User: An exposed tryptophan lies on a strand of this cyclophilin TM1367-like domain-containing protein, among other aromatic rings, arginines and loops. How does an 81-residue minibinder fare at that site as its side chains change?

The target sequence is MGKSIRIVSKGVVVEGRLNDSKTASEIEKLIPLVGRARTWGDEIYFPIPLDREIENGKETVEKGDIGYWPPGRALCLFFGPTPISAPGEIRPAGPVSVVGEMSGDLSALKNVKDGDEVKVEFAD

The starting binder is QEEEEEEEEEESEEELEELLEDIAMPLIMAARLFELLIEYLRSGEFGDSEKVRRIFEAMRDQLRKAMEAYREYIRKAREAQ

Predicted starting complex, target first:
């Protein structure tokens, strides 16, 4: 059972939970994380201080997935299609390690813009 | 004063480092999108020209972002000299 987290950017707060993957365990040690949002369709990503190989890589993800993308050393927040997604799918630029899941109203993340500060902190 | 100038210089250096990341991240994405395109072509799939088009357009957009960030980096670097 993974740790509860919250993702905060400007007035947007989204709850989430890390899973039990090895990558998620390493990310847990790095919280709180702070970065500048980079948007790519309905994805927000930002670099984090983790250098880790792909773990159980996923070529497509589900709405709400939190991923780790090794080429950019980036934490990725998926809340809808990316520019290369076919209808009905959410496709990252390349395989990601799914490290957790967000819940609640993910549409609020559409208000986050390039350069906005994004924080990941433990819930509670 | 001298303290104010040091603080502005430090902020300028941080800004330049952020702009370097703004160049690098789109280039990394473009490189991965290129690899994805090659994987698709090697798979022998035909008839899905829309998938190829999406990948090319996404690559073009990332390269444009990198060039815009490069221009801003150069502008800021000249101001810091």
């Amino acid at each position: 059972m993974g740790k509860s987290i919250r993702i905060v950017s400007k007035g947007v707060v989204v709850e989430g939970r890390l899973n039990d993957s090895k990558t998620a365990s390493e990310i847990e040690k790095l919280i709180p994380l702070v970065g500048r949002a980079r948007t790519w369709g309905d994805e927000i990503y930002f670099p984090i201080p983790l250098d880790r190989e792909i773990e159980n890589g996923k070529e497509t993800v589900e709405k709400g997935d939190i991923g780790y993308w090794p080429p950019g050393r980036a934490l990725c927040l998926f809340f809808g299609p990316t520019p290369i997604s076919a209808p009905g799918e959410i496709r990252p630029a390349g395989p990601v390690s799914v490290v957790g899941e967000m819940s609640g109203d993910l549409s609020a993340l559409k208000n986050v813009k390039d350069g906005d500060e994004v924080k990941v902190e433990f819930a509670d | 004063q001298e303290e104010e100038e040091e603080e502005e210089e430090e902020e300028s250096e941080e800004e330049l480092e952020e702009l370097l990341e703004d160049i690098a991240m789109p280039l990394i994405m473009a490189a991965r999108l290129f690899e994805l395109l090659i994987e698709y072509l090697r798979s022998g799939e035909f008839g899905d020209s829309e998938k190829v088009r999406r990948i090319f357009e996404a690559m073009r957009d990332q390269l444009r972002k990198a060039m815009e960030a490069y221009r801003e980096y150069i502008r800021k670097a000249r101001e810091a000299q």

Expert: That tryptophan is the target's Trp40, and both binder helices reach the site around it. Every structure and outcome here is computed, with binding inferred from modelled complexes rather than measured. Each candidate is made from the best design so far, the incumbent, and compared with it.

User: What does E18K/L20P/Q62E do?

Expert: The modelled interface holds level, so the starting design stays. On the binder's first helix, Lys18 gives up the salt bridge and backbone hydrogen bond that Glu18 makes with target Arg36, while position 20 has no lasting target contact either way. On the second helix, Glu62 turns a glancing contact into a hydrogen bond with target Trp40. The loss and gain may cancel.

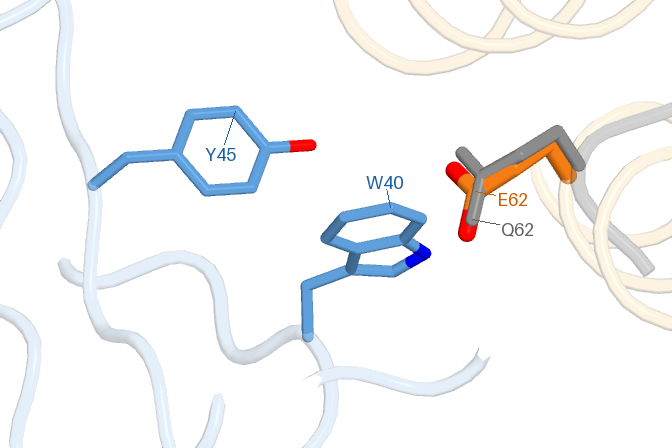
Q62E is shown beside target Trp40 and Tyr45, with the old side chain gray, the new one orange and target residues blue. Here and below, any dashes link polar atoms that lie close in one sampled model; some don't hold up in repeat predictions, and the text doesn't count them.

User: And M29L/L33W?

Expert: Predicted binding is far weaker, and the candidate is dropped. Binder Met29 normally nestles among target Trp40, Tyr45, Trp69 and Ala93, and Leu33, a turn along, meets Trp40, Ile84 and Ala93. The altered binder cannot be placed reliably, so its contacts are unknown. A bulky tryptophan may crowd this patch, but the two changes cannot be separated.

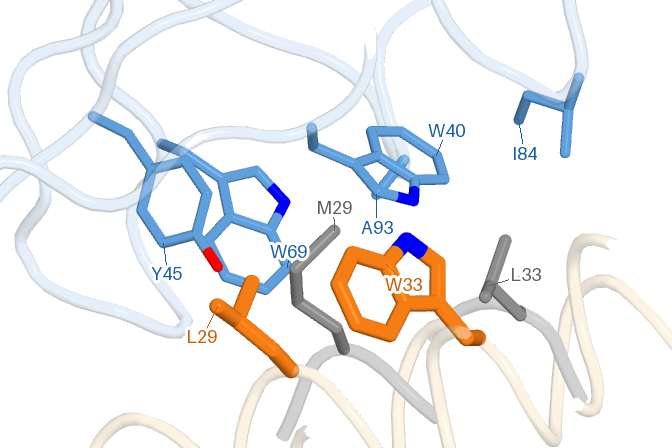
M29L/L33W appears with target Trp40, Tyr45, Trp69, Ile84 and Ala93.

User: How about D22Y/I28N/R32I, all on the first helix?

Expert: The modelled interface deteriorates sharply, and none is kept. Tyr22 trades salt bridges with target Arg36 and Arg38 for packing and a backbone hydrogen bond. Asn28 bonds to the backbone of target Pro71 but leaves Trp69, while Ile32 lies against both. Binder Glu18 also loses its salt bridge. The new contacts apparently cannot repay the lost charge pairs and greasy contact.

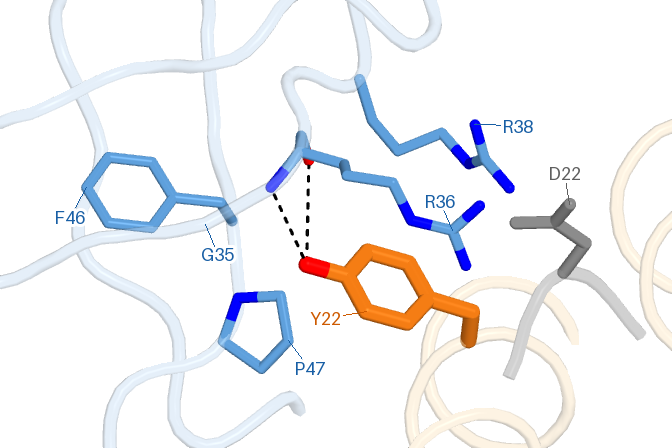
D22Y is drawn with target Arg36, Arg38 and Pro47.

User: What comes of M29V/R54I?

Expert: Predicted binding is essentially unchanged, so the incumbent stands. The shorter Val29 still reaches target Trp40 and Trp69, though not Tyr45 or Ala93. On the second helix, Ile54 keeps target Ile84 and lets go of Ser85. A smaller hydrophobic residue seems tolerable at 29, at least in this pairing.

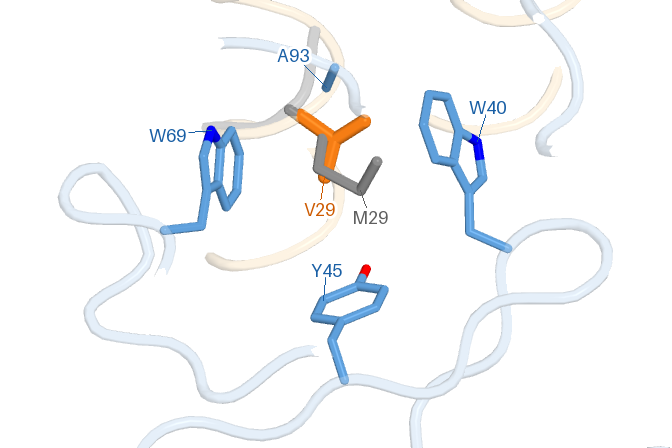
M29V sits among target Trp40, Tyr45, Trp69 and Ala93.

User: Suppose two neighboring acids go, with E21V/D22W?

Expert: That is expected to hurt, and it is set aside. Val21 only grazes target Arg38, which Glu21 rests against. Trp22 lies along target Arg38, Asp114 and Gly115, but cannot form the aspartate's salt bridges. Hydrophobic surface looks like a poor substitute for polar partners beside these arginines.

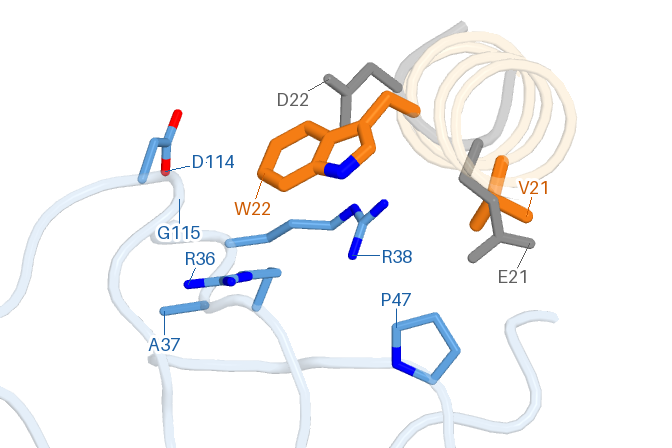
E21V/D22W is shown near target Arg36, Arg38, Asp114 and Gly115.

User: And D22Y/I55M?

Expert: Predicted binding weakens, leaving the incumbent in place. Tyr22 contacts target Arg36 and Arg38 and bonds to the backbone of Gly115, but the salt bridges from binder positions 18 and 22 disappear, and binder Met25 loses Arg38. Position 55 only brushes target Ile84 before and after, making the tyrosine the likelier cause.

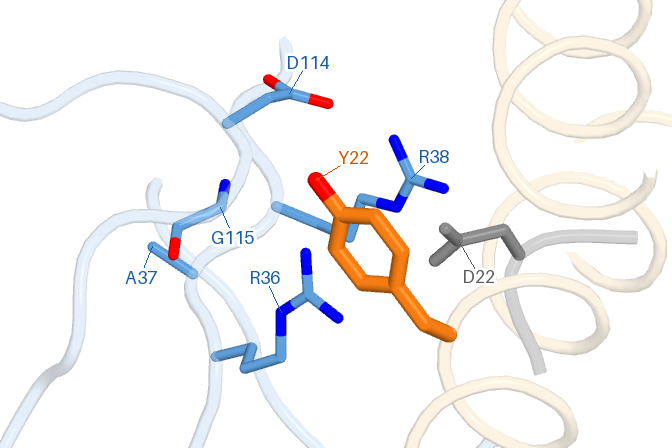
D22Y appears beside target Arg36, Arg38 and Gly115.

User: What happens with E18Y/D22H/L36K?

Expert: The modelled interface deteriorates, so these are discarded. Tyr18 loses hold of target Arg36, and His22 offers a hydrogen bond to Arg38 in place of the salt bridges. Farther along the first helix, the binder's Lys36 pairs with target Glu59 and meets Ile84, but also approaches the positive Arg91. That repulsion may add to the cost of losing both acids.

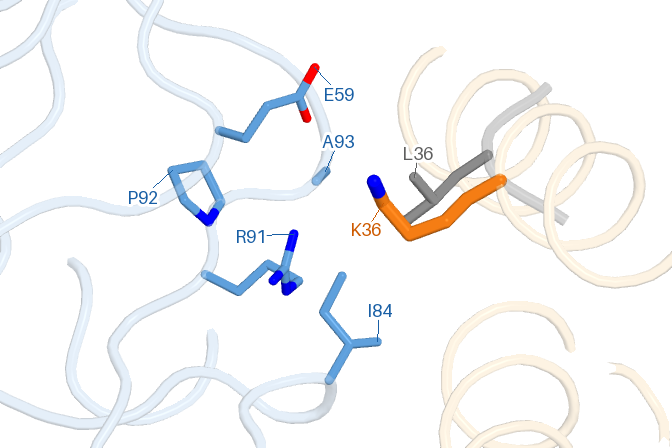
L36K is drawn with target Glu59, Ile84 and Arg91.

User: What about D22N/R54K?

Expert: Predicted binding stays about the same, and the incumbent remains. Asn22 replaces the salt bridges with a hydrogen bond to target Arg38. Lys54 bonds to the backbone of target Ser85, where the arginine leans on Ile84 and Ser85. The charge at 22 therefore seems dispensable here, and the aromatic replacements may suffer partly from their bulk.

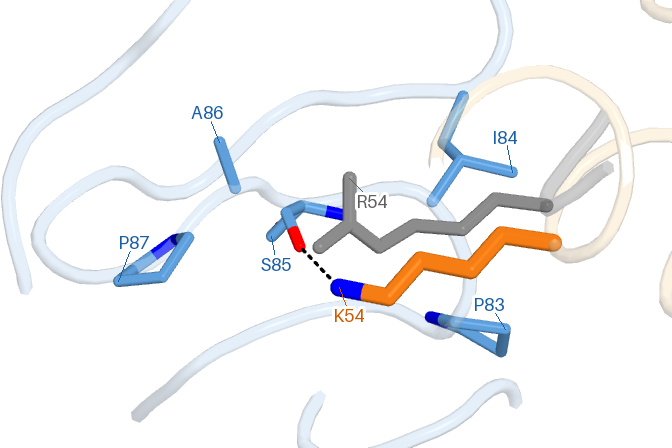
R54K lies beside the target loop containing Ile84 and Ser85.

User: Where does E18D/R32M lead?

Expert: The modelled interface improves, and this candidate becomes the incumbent. Asp18 preserves the glutamate's interactions with target Arg36 on a shorter side chain. Met32 keeps target Trp69 and exchanges Ala93 and Gly94 for Pro71. An uncharged, flexible chain plausibly suits those rings better than arginine, although neither change is tested alone.

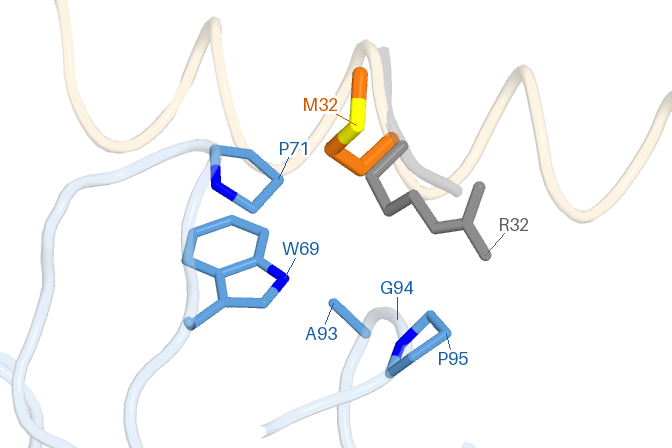
R32M is shown with target Trp69, Pro71, Ala93 and Gly94.

User: From there, what does D18K/M25E/Y40E do?

Expert: It is expected to hurt and is not carried forward. Binder Met25 spans target Arg38, Tyr45, Pro47 and Gly72, whereas Glu25 retains only Arg38. Lys18 touches target Arg36 without the salt bridge or backbone bond, and binder position 40 loses a faint contact with target Arg91. Putting a charge in the methionine's largely nonpolar seat is a likely cost.

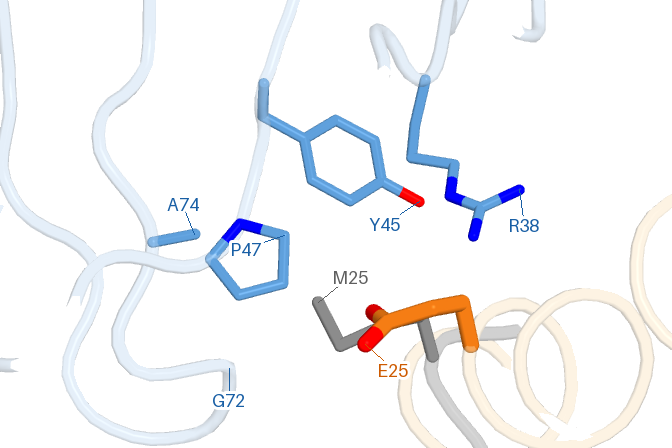
M25E appears among target Arg38, Tyr45, Pro47 and Gly72.

User: How does L36Q/E50G/Q62E fare?

Expert: Predicted binding is stronger, making this the new incumbent. Where the binder's Leu36 only skims the target, Gln36 hydrogen-bonds to the backbone of Pro92 and Ala93. Glu62 bonds to target Trp40, and position 50 stays out of contact. Binder Arg54 gains backbone bonds to target Ile84 and Ser85, while binder Lys65 loses its links to Thr39 and Asp114. The loops' exposed backbone seems to welcome polar partners, but the credit is shared, and Q62E brings no net gain in its earlier combination.

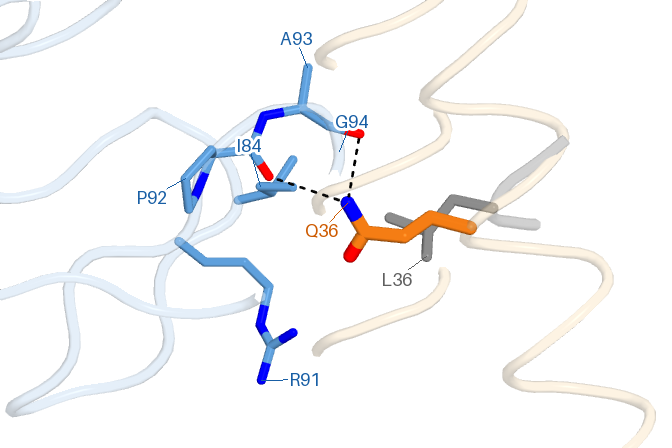
L36Q is drawn beside target Ile84, Pro92 and Ala93.

User: And Q1N/E17R?

Expert: The modelled interface is neither better nor worse, so nothing is adopted. Neither the binder's first residue nor position 17 engages the target steadily, before or after, which fits the indifference even to a charge reversal.

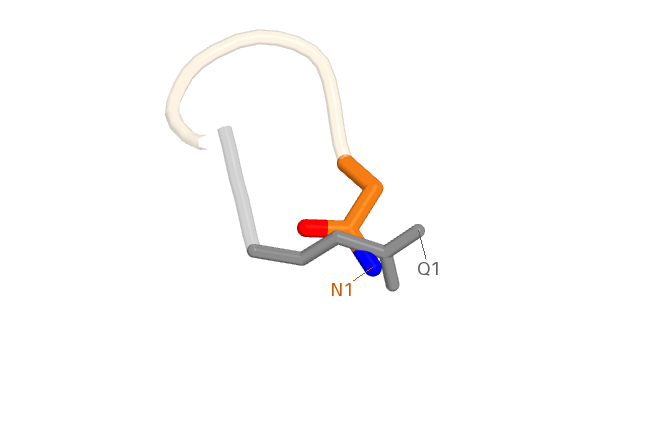
Q1N is shown with the old binder overlaid on the new pose and no target residue near enough to draw.

User: What is the result of M25D/E62Y?

Expert: Predicted binding is much weaker, and the incumbent holds. Asp25 forms a salt bridge with target Arg38 and a hydrogen bond with Tyr45, yet abandons Pro47 and Gly72. Tyr62 keeps the bond to target Trp40 and adds packing, while binder Asp18 detaches from Arg36. The new polar bonds probably cannot replace the methionine's fit, though the tyrosine may contribute to the loss.

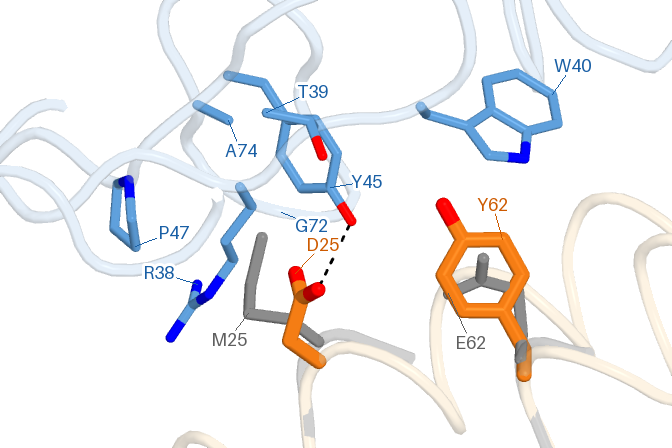
M25D/E62Y appears with target Arg38, Trp40, Tyr45 and Pro47.

User: What about E11A/P26A?

Expert: No real difference in binding is predicted, and the incumbent is retained. Both positions lie on the first helix without a lasting target contact. Alanine generally suits a helix better than proline, but no benefit shows here, and binder Glu21 loses its packing against target Arg38 and Pro47.

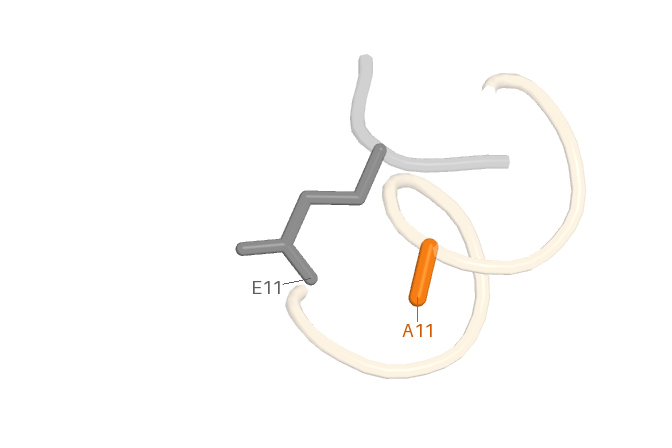
E11A is shown with no target residue close enough to draw.

User: How does D22G/M29W/L33V turn out?

Expert: The modelled interface deteriorates badly, so it is rejected. Gly22 has no side chain to pair with the target's arginines, and binder Glu21 loses its salt bridge to Arg36. The binder's Trp29 and Val33 reach the same target residues as their predecessors, so those contacts do not explain the drop. Poorer shape fit or a helix loosened by glycine could contribute.

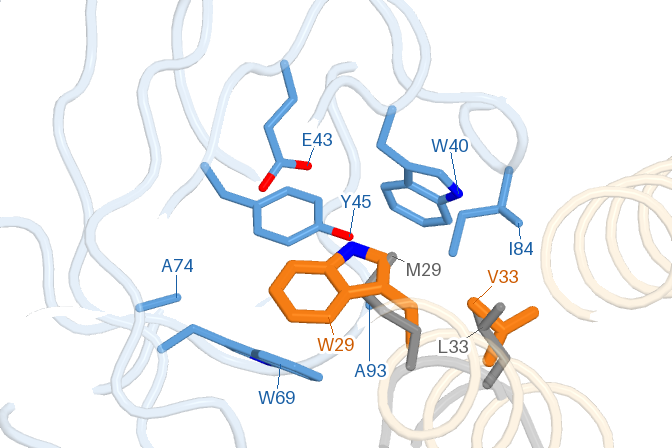
M29W/L33V is drawn among target Trp40, Tyr45, Trp69, Ile84 and Ala93.

User: And M25E/E39K/I74L?

Expert: These are expected to hurt greatly and are left behind. Glu25 again holds only target Arg38, and binder Glu21 loses its salt bridges to Arg36 and Arg38. The binder's Lys39 gains a salt bridge with target Glu59, while binder position 74 stays clear of the target. Every candidate with an acid at 25 fares worse, which points to the loss of methionine despite the accompanying changes.

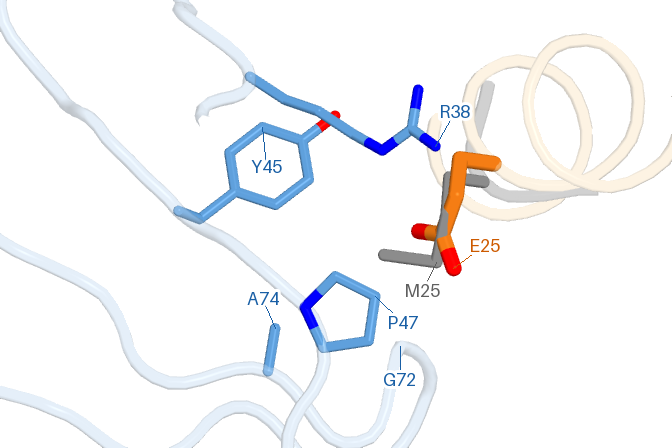
M25E is shown against target Arg38, Tyr45, Pro47 and Gly72.

User: Which design comes out best overall?

Expert: The one carrying E18D/R32M/L36Q/E50G/Q62E. Its predicted binding is far stronger than the starting design's, and its interface is modelled with confidence.

Its sequence is QEEEEEEEEEESEEELEDLLEDIAMPLIMAAMLFEQLIEYLRSGEFGDSGKVRRIFEAMRDELRKAMEAYREYIRKAREAQ

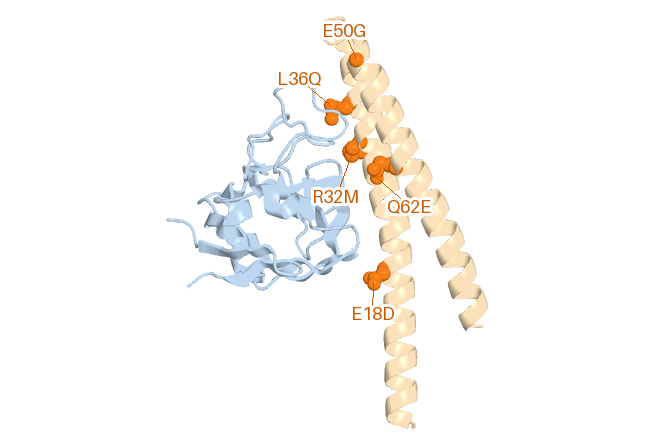
The final complex has the target in pale blue, the binder in pale orange and the side chains that differ from the start as orange spheres.

User: So what does this target want from a binder?

Expert: The predictions favor a hydrophobic stripe on the binder's first helix. Met25, Ile28, Met29, Met32 and Leu33 cover the target's Trp40, Tyr45, Trp69 and nearby prolines, with valine apparently tolerable at 29.

At one end, the favored design sets binder Asp18, Glu21 and Asp22 against target Arg36 and Arg38, though asparagine can serve at 22. Elsewhere it uses hydrogen bonds, from binder Gln36 and Arg54 to target loop backbone and from binder Glu62 to target Trp40.

The predictions argue against acids at binder position 25, aromatic residues or glycine at 22, and combinations that put tryptophan at 29 or 33. Since the changes come in groups, each preference is an inference, and an added salt bridge alone does not promise a better modelled interface.